How do you grip a protein surface that is partly exposed strand and partly oily helix? A strand edge offers backbone hydrogen bonds, while leucines and aromatic rings call for close-fitting side chains, and a binder must hold both kinds of partner in register. That was the problem posed by this site on archease from a Spirochaetota bacterium.

The target's sequence was: MSFEMLEGLTSADAAFSATGSTAEEVFMESARALLSVMMEDPSTVAKKERVVFTVTGGGMDLLLFSFLNELLFYKDSARLLLRPAGLAIEETGESFIARCDAEGETIDMKKHVFSVDVKSVTLHRLSVKKINQRWSATVVLDV

The starting design, an 81-residue minibinder, was: EEEEELEEEEEYEVGGYRIEIEFYEYGGKIRVLFELKDKNGKVLLRASTLIDPEDDDEDIREEIVEYFSELVVEVIEYLNR

Co-folded model of the target and the binder:
């Protein structure tokens, strides 16, 4: 699994793609890419707190959108930087659920150096595709 | 396993889509639940987050409601593309 930074639409956005053999891998790799956009050194986020959360989406694209925005929401509402440690995606009826076990710590501006302030995950060019046993996603962020 | 008590609820509709945002006390924190459904009851998005009580105020709650309200508009436009 891997991610790659892409050229954004404007100077007010950032974009990446992620690939993997499972949807969970792509989602987790997308979360790593998100943290890498926000921070100069993501490894400075210590594993002091643990959070388990769920998100639901009507399709895999909206599920990824919800998943990444949930991480941003913890950052903005609870000042909590999270890195997913485990992720399971299940189809439930007509929808998909992602259950995430994440670890991280509260923002400490003396420790955590931010590169850009990511405002949100956008729906522009958002995609999650499975082609020939490989999953890929494209994400554009509003910075 | 701790029980939740509903503190506040907002419900509304936009173009046949149903939106619900609920605030609960949970384990010394404030839990926020968001749910978006289509007209047939299909869950399009469901999410939750926690607010530390020391950070909880009217401005933060308004920001959360505004965030989800803007998100709803974007999702509806995306689905109708």
């Amino acid at each position: 699994m891997s991610f790659e930074m892409l050229e954004g639409l404007t100077s007010a956005d950032a974009a990446f793609s992620a690939t993997g053999s499972t949807a969970e891998e792509v989602f987790m790799e997308s979360a790593r890419a998100l943290l890498s956009v926000m921070m100069e050194d993501p490894s400075t986020v210590a594993k002091k707190e643990r959070v388990v959360f769920t998100v639901t989406g009507g399709g895999m694209d909206l599920l990824l959108f919800s998943f990444l925005n949930e991480l941003l929401f913890y950052k903005d509402s609870a000042r909590l930087l999270l890195r997913p440690a485990g992720l399971a995606i299940e189809e439930t009826g007509e929808s998909f659920i992602a259950r995430c076990d994440a670890e991280g710590e509260t923002i400490d501006m003396k420790k955590h150096v931010f590169s850009v302030d990511v405002k949100s995950v956008t729906l522009h060019r958002l995609s999650v595709k499975k082609i020939n046993q490989r999953w890929s996603a494209t994400v554009v962020l509003d910075v | 396993e701790e029980e939740e008590e509903l503190e506040e609820e907002e419900e509304y509709e936009v173009g046949g889509y149903r939106i619900e945002i609920e605030f609960y006390e949970y384990g010394g924190k404030i839990r926020v639940l968001f749910e978006l459904k289509d007209k047939n009851g299909k869950v399009l998005l469901r999410a939750s987050t926690l607010i530390d009580p020391e950070d909880d105020d009217e401005d933060i709650r308004e920001e959360i409601v505004e965030y989800f309200s803007e998100l709803v508009v974007e999702v509806i436009e995306y689905l109708n593309r």

Nothing here was measured in the laboratory; all structures and binding effects were computed. At the outset, the binder's fourth strand ran alongside the target's T56 and G58, and its helix lay against the target's L62, F65 and F73. At each step a script mutated the best design so far, the incumbent. Throughout, mutations belong to the binder, and the residues they touch belong to the target.

We began with R46K+S48N+F68Y. On the strand, R46 paired its backbone with T56 and S48 grazed E70; on the helix, F68 had no lasting partner. In the prediction, the change seemed to help, and it gave a new incumbent. K46 kept the pairing, N48 extended it to T54, and Y68 hydrogen-bonded to E70, as did the binder's T49. The binder's E54 also formed a salt bridge with R79. Longer strand pairing and a hydroxyl for the target's carboxylate were both plausible contributors.

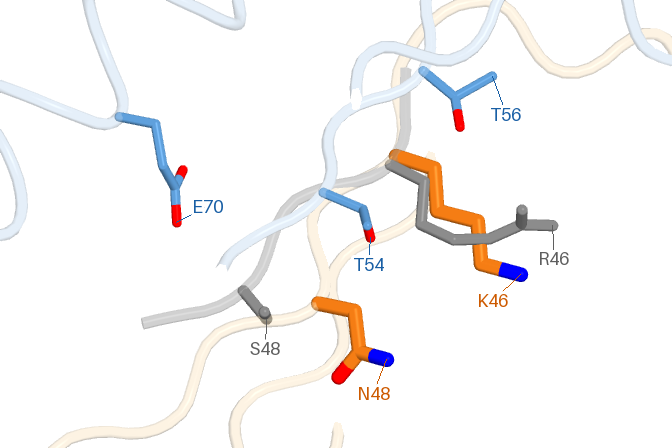
R46K and S48N are shown near T54, T56 and E70, with old side chains gray, new ones orange and target residues blue. Here and below, any dashes link polar atoms that lie close in one sampled model; a bond that most other predictions lack is treated as absent in the text.

Next came L45I+I51V+L71N. The strand's L45 rested against L62 and F65, I51 against F73 and Y74, and the helix's L71 against F65. This combination was predicted to disfavor binding heavily, and the incumbent stayed. I45 lost L62, V51 lost Y74, and the bridge to R79 disappeared. N71 still reached F65, but a short polar amide may have been a poor neighbor for that ring.

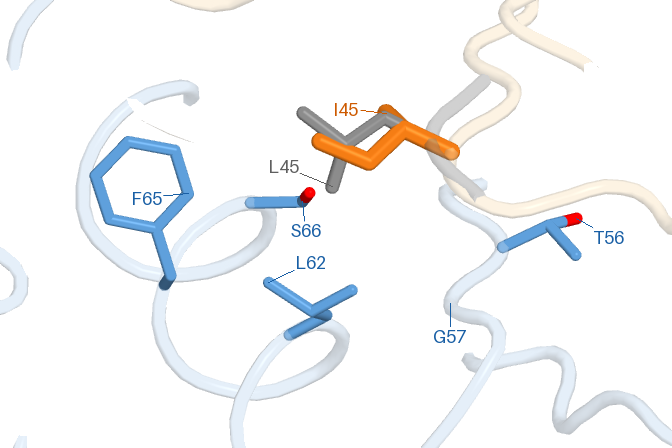
L45I is shown among the target's T56, G57, L62, F65 and S66.

Step three was I51V+P53L. I51 lay on F73 and Y74, while P53, in the following loop, made no regular contact. There was reason to expect stronger binding, and both mutations were kept. V51 touched only F73, L53 found no stable partner, and the R79 bridge was lost again. Farther away, the binder's E74 engaged F65, T122 and the backbone of L123. Perhaps the binder had settled differently; the local contacts did not explain the gain.

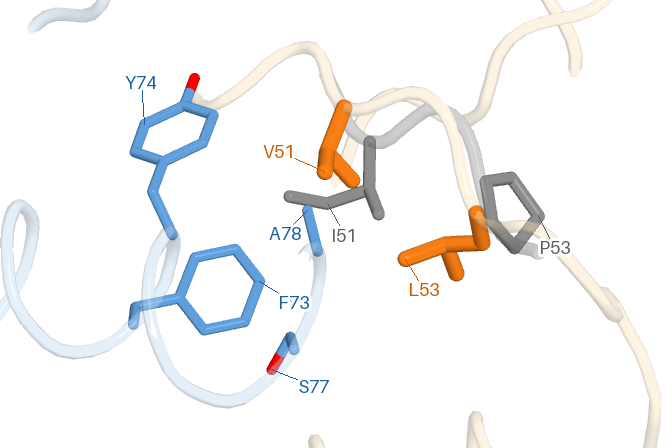
I51V and P53L are shown beside the target's F73, Y74, S77 and A78.

In D52S+Y67T, the loop's D52 had no consistent partner, whereas the helix's Y67 leaned on N69 and F73 and hydrogen-bonded to the N69 backbone. The change seemed to hurt badly in the model and was dropped. Neither new residue held the target, and the binder's E74 lost its contacts. Threonine was probably too short to span the gap that the ring had filled.

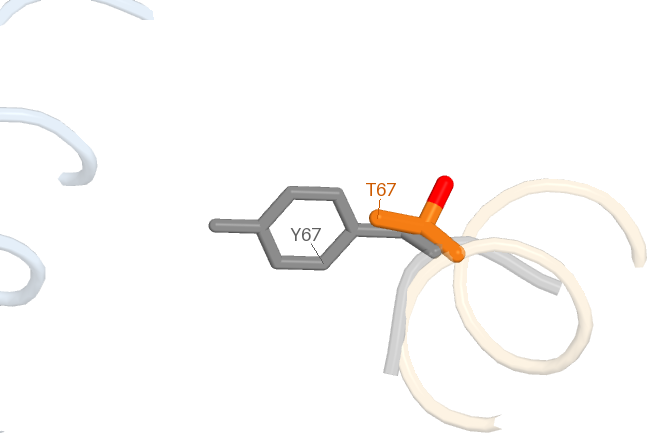
Y67T is shown with the old binder superimposed on the new pose and no target residue near enough to draw.

Then came Y67F alone, removing the hydroxyl from the ring that touched N69 and F73. It favored binding in the prediction and joined the incumbent. F67 gave up the hydrogen bond but added L72 to its neighbors, while the binder's I64, Y68 and V75 gained S77, F73 and L123, respectively. This mutation could take the credit itself, and the likely lesson was that the patch valued nonpolar packing above that hydrogen bond.

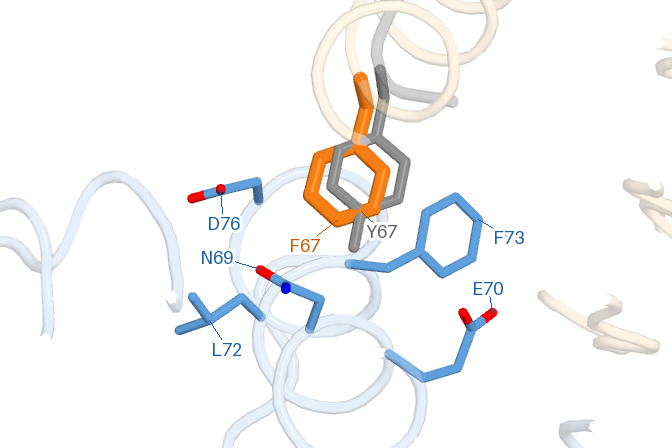
Y67F is shown with the target's N69, E70, L72, F73 and D76.

Step six was F34H+L45I+T49S. F34, on the third strand, had no persistent target contact. L45 touched L62 and F65, and T49 hydrogen-bonded to E70 while lying against F73 and Y74. We had reason to expect tighter binding, and all three were carried forward. H34 made no lasting contact either, I45 traded L62 for S66, and S49 kept threonine's partners. The binder's V32 now reached F73, perhaps because the smaller serine allowed a closer approach. With L45I and I51V both accepted, L71N became the main suspect in step two.

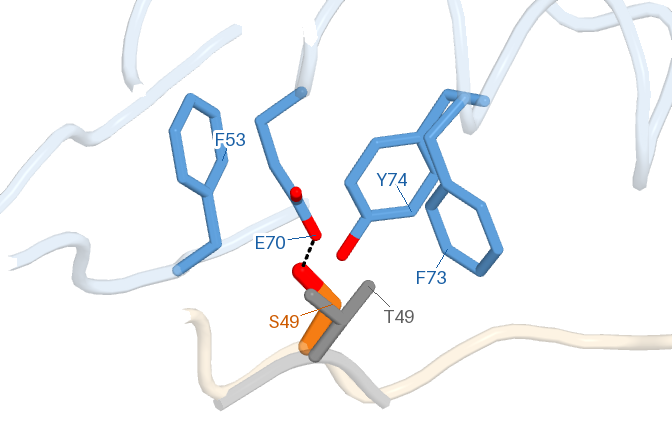
T49S is shown near the target's F53, E70, F73 and Y74.

N48S+S49T+L53K followed. N48 paired with the T54 backbone, S49 met E70, F73 and Y74, and L53 had by now settled against S77. The modelled change seemed to hurt severely and was set aside. T49 kept the same partners, but S48 lost the pairing and K53 left S77. The binder's V32 and I45 also lost their packing, suggesting that the sheet had loosened from the target.

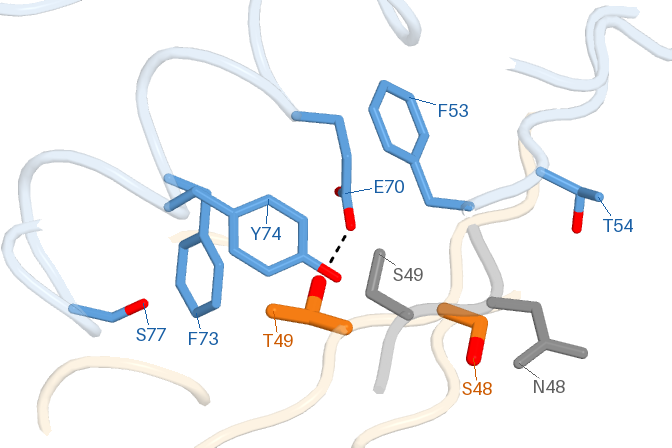
S49T and N48S are shown with the target's F53, T54, E70, F73, Y74 and S77.

K46H altered a strand residue that lay against T56 and hydrogen-bonded through its backbone to T56 and S66. Its computed influence on binding was neutral, leaving the incumbent in place. H46 lost the S66 bond but preserved the pairing and packing with T56, which apparently did not depend on a particular side chain.

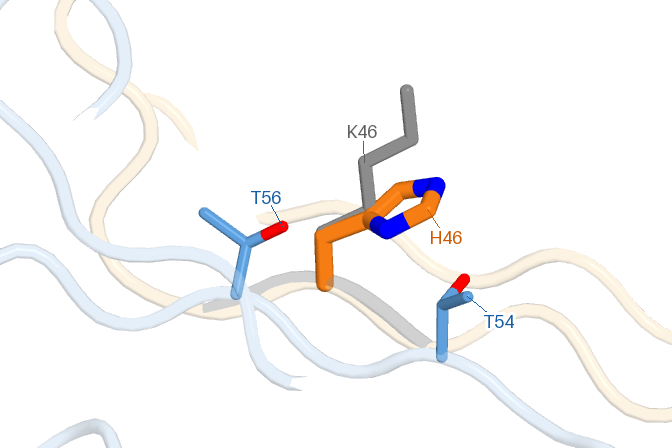
K46H is shown beside the target's T54 and T56.

In N48D+V72A+R81Q, only N48 had a steady partner, the T54 backbone; V72 in the helix and R81 at the chain's end had none. There was reason to expect neither stronger nor weaker binding, so nothing was kept. D48 maintained the pairing, and A72 and Q81 stayed clear. Elsewhere, the binder's E54 gained a backbone bond to S77 while its K42 lost one to G58, changes that may have offset each other.

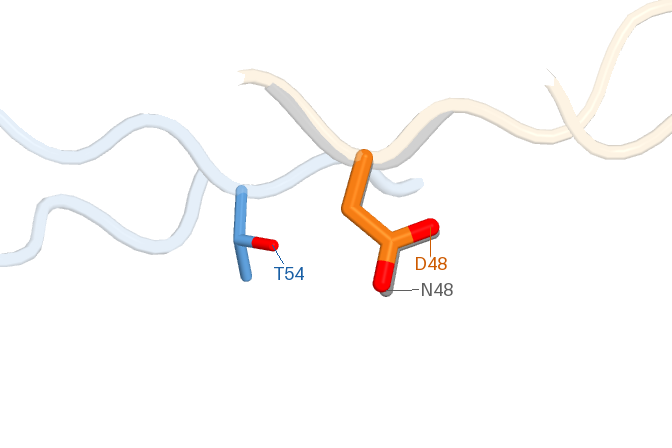
N48D is shown next to the target's T54.

Step ten was D52S+F67S+L71F. D52 brushed A78, F67 covered N69, L72 and F73, and L71 touched F65 and N69. The change seemed to hurt the predicted binding greatly, and we left it behind. S52 and S67 made no sustained contact, and F71 retained only F65. Losing the ring at 67 again looked costly, although D52S had accompanied that loss both times.

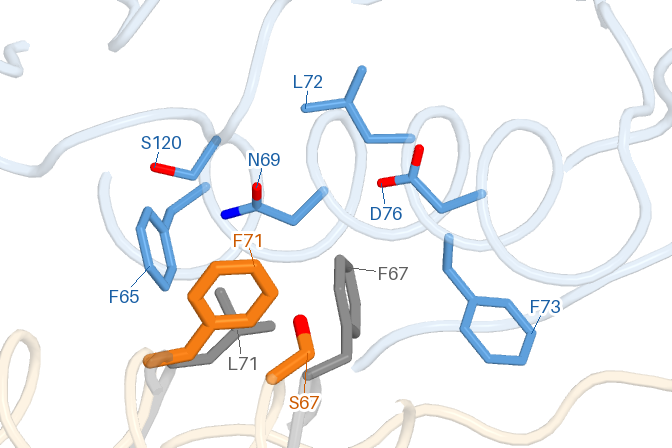
L71F and F67S are shown with the target's F65, N69, L72, F73, D76 and S120.

With D52T+E74L, the script replaced the aspartate skimming A78 and the helix glutamate that touched F65, T122 and L123 and hydrogen-bonded to the L123 backbone. The pair had a neutral predicted influence and was not adopted. T52 still skimmed A78, and L74 kept only F65. The glutamate's hydrogen bond thus appeared dispensable, perhaps because it barely repaid the cost of shedding water.

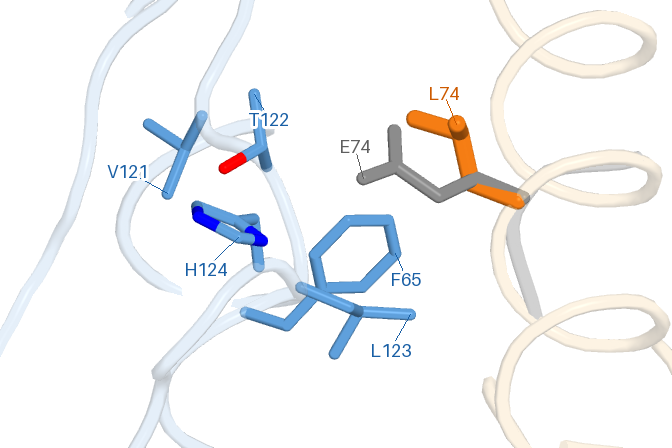
E74L is shown near the target's F65, V121, T122, L123 and H124.

I45S+F67I+E74F altered both strand and helix: I45 lay on F65 and S66, F67 on N69, L72 and F73, and E74 on F65, T122 and L123. There was reason to expect far weaker binding, and the incumbent stood. The variant could not be placed reliably on the target, so its contacts were unknown. Lost packing at 45 and 67, or crowding at 74, might have been responsible.

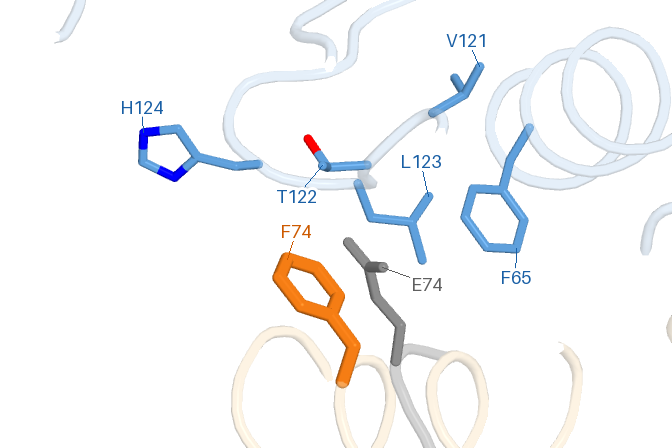
E74F is shown with the variant overlaid on the earlier design's pose, near the target's F65, V121, T122, L123 and H124.

Then we saw K46E+E74A, reversing the charge beside T56 and trimming the side chain that reached F65, T122 and L123. In the model, the change seemed to do nothing, and it was not retained. E46 kept its backbone bonds and added a hydrogen bond to T56, while A74 merely grazed F65 and L123. Unless opposing effects had cancelled, neither original charge mattered much.

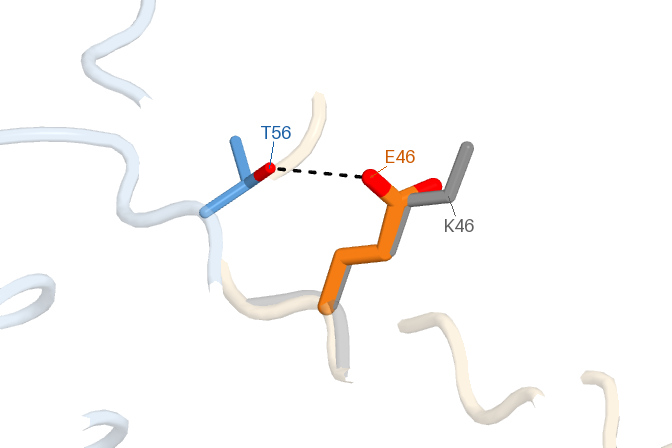
K46E is shown beside the target's T56.

N48F put an aromatic ring on the residue paired with T54. It was computed to disfavor binding and was discarded. The backbone pairing survived, but the binder's V32 lost F73, I45 lost F65, and V51 lost the Y74 contact it had regained. The bulky ring may have disturbed how the sheet sat against the target's helix.

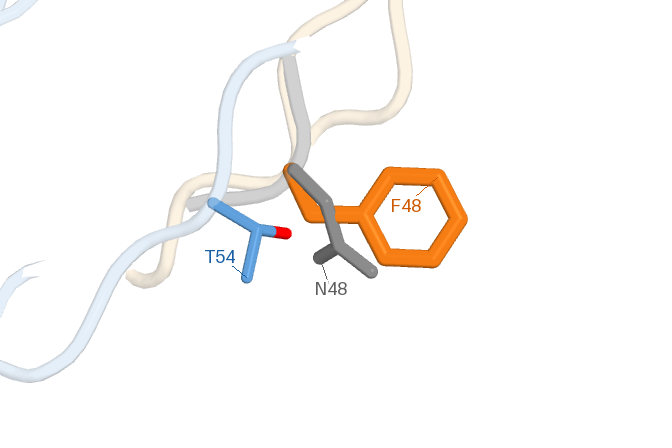
N48F is shown next to the target's T54.

In N48I+L71R, the asparagine again had T54 as its partner, and the leucine had F65 and N69. We had reason to expect about the same binding, and the incumbent remained. I48 kept the pairing. R71 preserved leucine's contacts, reached S120, and hydrogen-bonded to N69 and the K119 backbone, though the binder's E74 lost F65. Unlike asparagine, arginine has a long hydrocarbon stem, which could plausibly stand in for leucine.

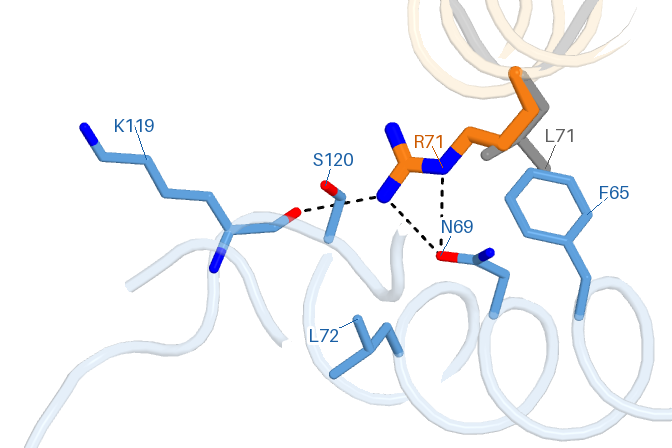
L71R is shown with the target's F65, N69, L72, K119 and S120.

Step sixteen was Y17D+E74A+E77D. E74 engaged F65, T122 and L123; Y17 on the second strand and E77 on the helix had no regular target partners. The change seemed to hurt in the prediction and was passed over. A74 hardly touched the target, and neither aspartate engaged it. Since E74A had been tolerated before, the aspartates may have unsettled the binder's own fold, something the interface contacts could not establish.

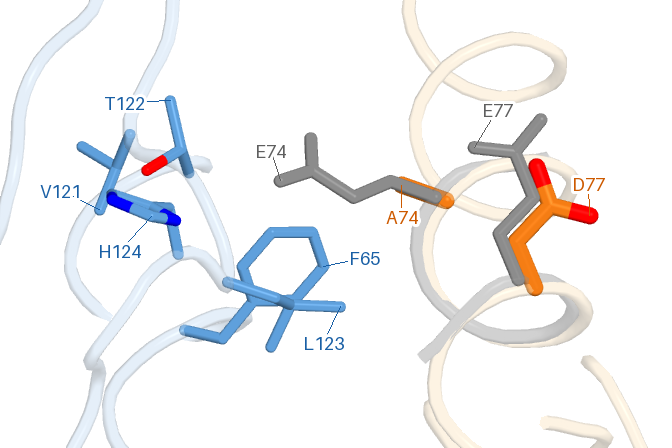
E74A and E77D are shown with the target's F65, V121, T122, L123 and H124.

V51A+L53D+Y78M involved the valine on F73 and Y74, the leucine on S77, and the helix tyrosine that lay against D61, L62 and L123 and hydrogen-bonded to D61. The set was predicted to disfavor binding strongly and was rejected. A51 and D53 lost hold of the target. M78 kept the packing and added L126, but lacked the D61 bond. Lost nonpolar contact and the missing hydroxyl could both have contributed.

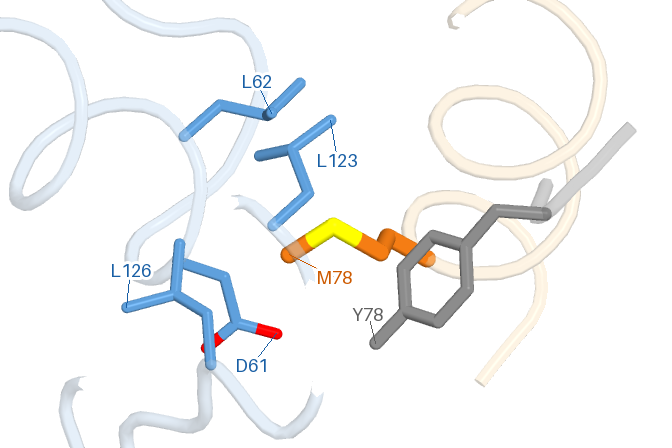
Y78M is shown near the target's D61, L62, L123 and L126, with the old binder superimposed on the new pose.

In D52N+Y68P, D52 just reached A78, while Y68 hydrogen-bonded to E70 and rested on F73. There was reason to expect much weaker binding, and neither mutation was kept. Both new residues lost contact, the binder shifted, and its N48 no longer paired with T54. Proline was the likelier cause, since it removed both ring and hydroxyl and tends to disrupt a helix.

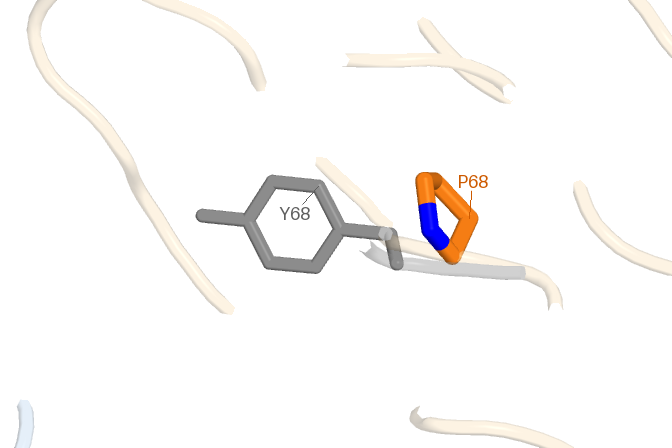
Y68P is shown with the old binder superimposed on the new pose and no target residue near enough to draw.

The best design was therefore the incumbent from step six, carrying F34H+L45I+R46K+S48N+T49S+I51V+P53L+Y67F+F68Y. It was predicted to bind far better than the starting design, with a confidently modelled interface.

Its sequence was: EEEEELEEEEEYEVGGYRIEIEFYEYGGKIRVLHELKDKNGKVLIKANSLVDLEDDDEDIREEIVEFYSELVVEVIEYLNR

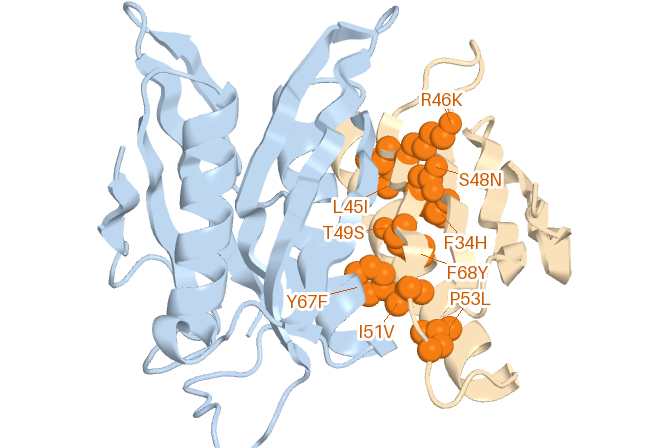
The whole final complex is shown with the target pale blue, the binder pale orange, and side chains that differ from the start as orange spheres.

So what did this target want? The predictions favored a strand whose positions 44, 46 and 48 paired with the target's G58, T56 and T54. Position 46 accepted varied side chains. Position 48 tolerated asparagine, aspartate and isoleucine, but fared worse with phenylalanine and lost its pairing with serine. Along the same strand, the favored design had aliphatic side chains at 45 and 51, facing the target's F65, F73 and Y74, and a small hydroxyl at 49 for E70.

On the binder's helix, the clearest preference was phenylalanine at 67, against the target's N69, L72 and F73. The predictions also supported tyrosines at 68 and 78, for E70 and D61, and a leucine or long-stemmed side chain at 71 over F65, though this evidence came from combined mutations. Position 74 could do without its charge. What they argued against was shrinking the side chains at 51 and 67 until they lost contact, placing a short polar group at 71, or putting proline in the helix. Extra hydrogen bonds alone brought no assured gain; the favored designs combined a well-paired strand with close packing on the target's aromatic helix.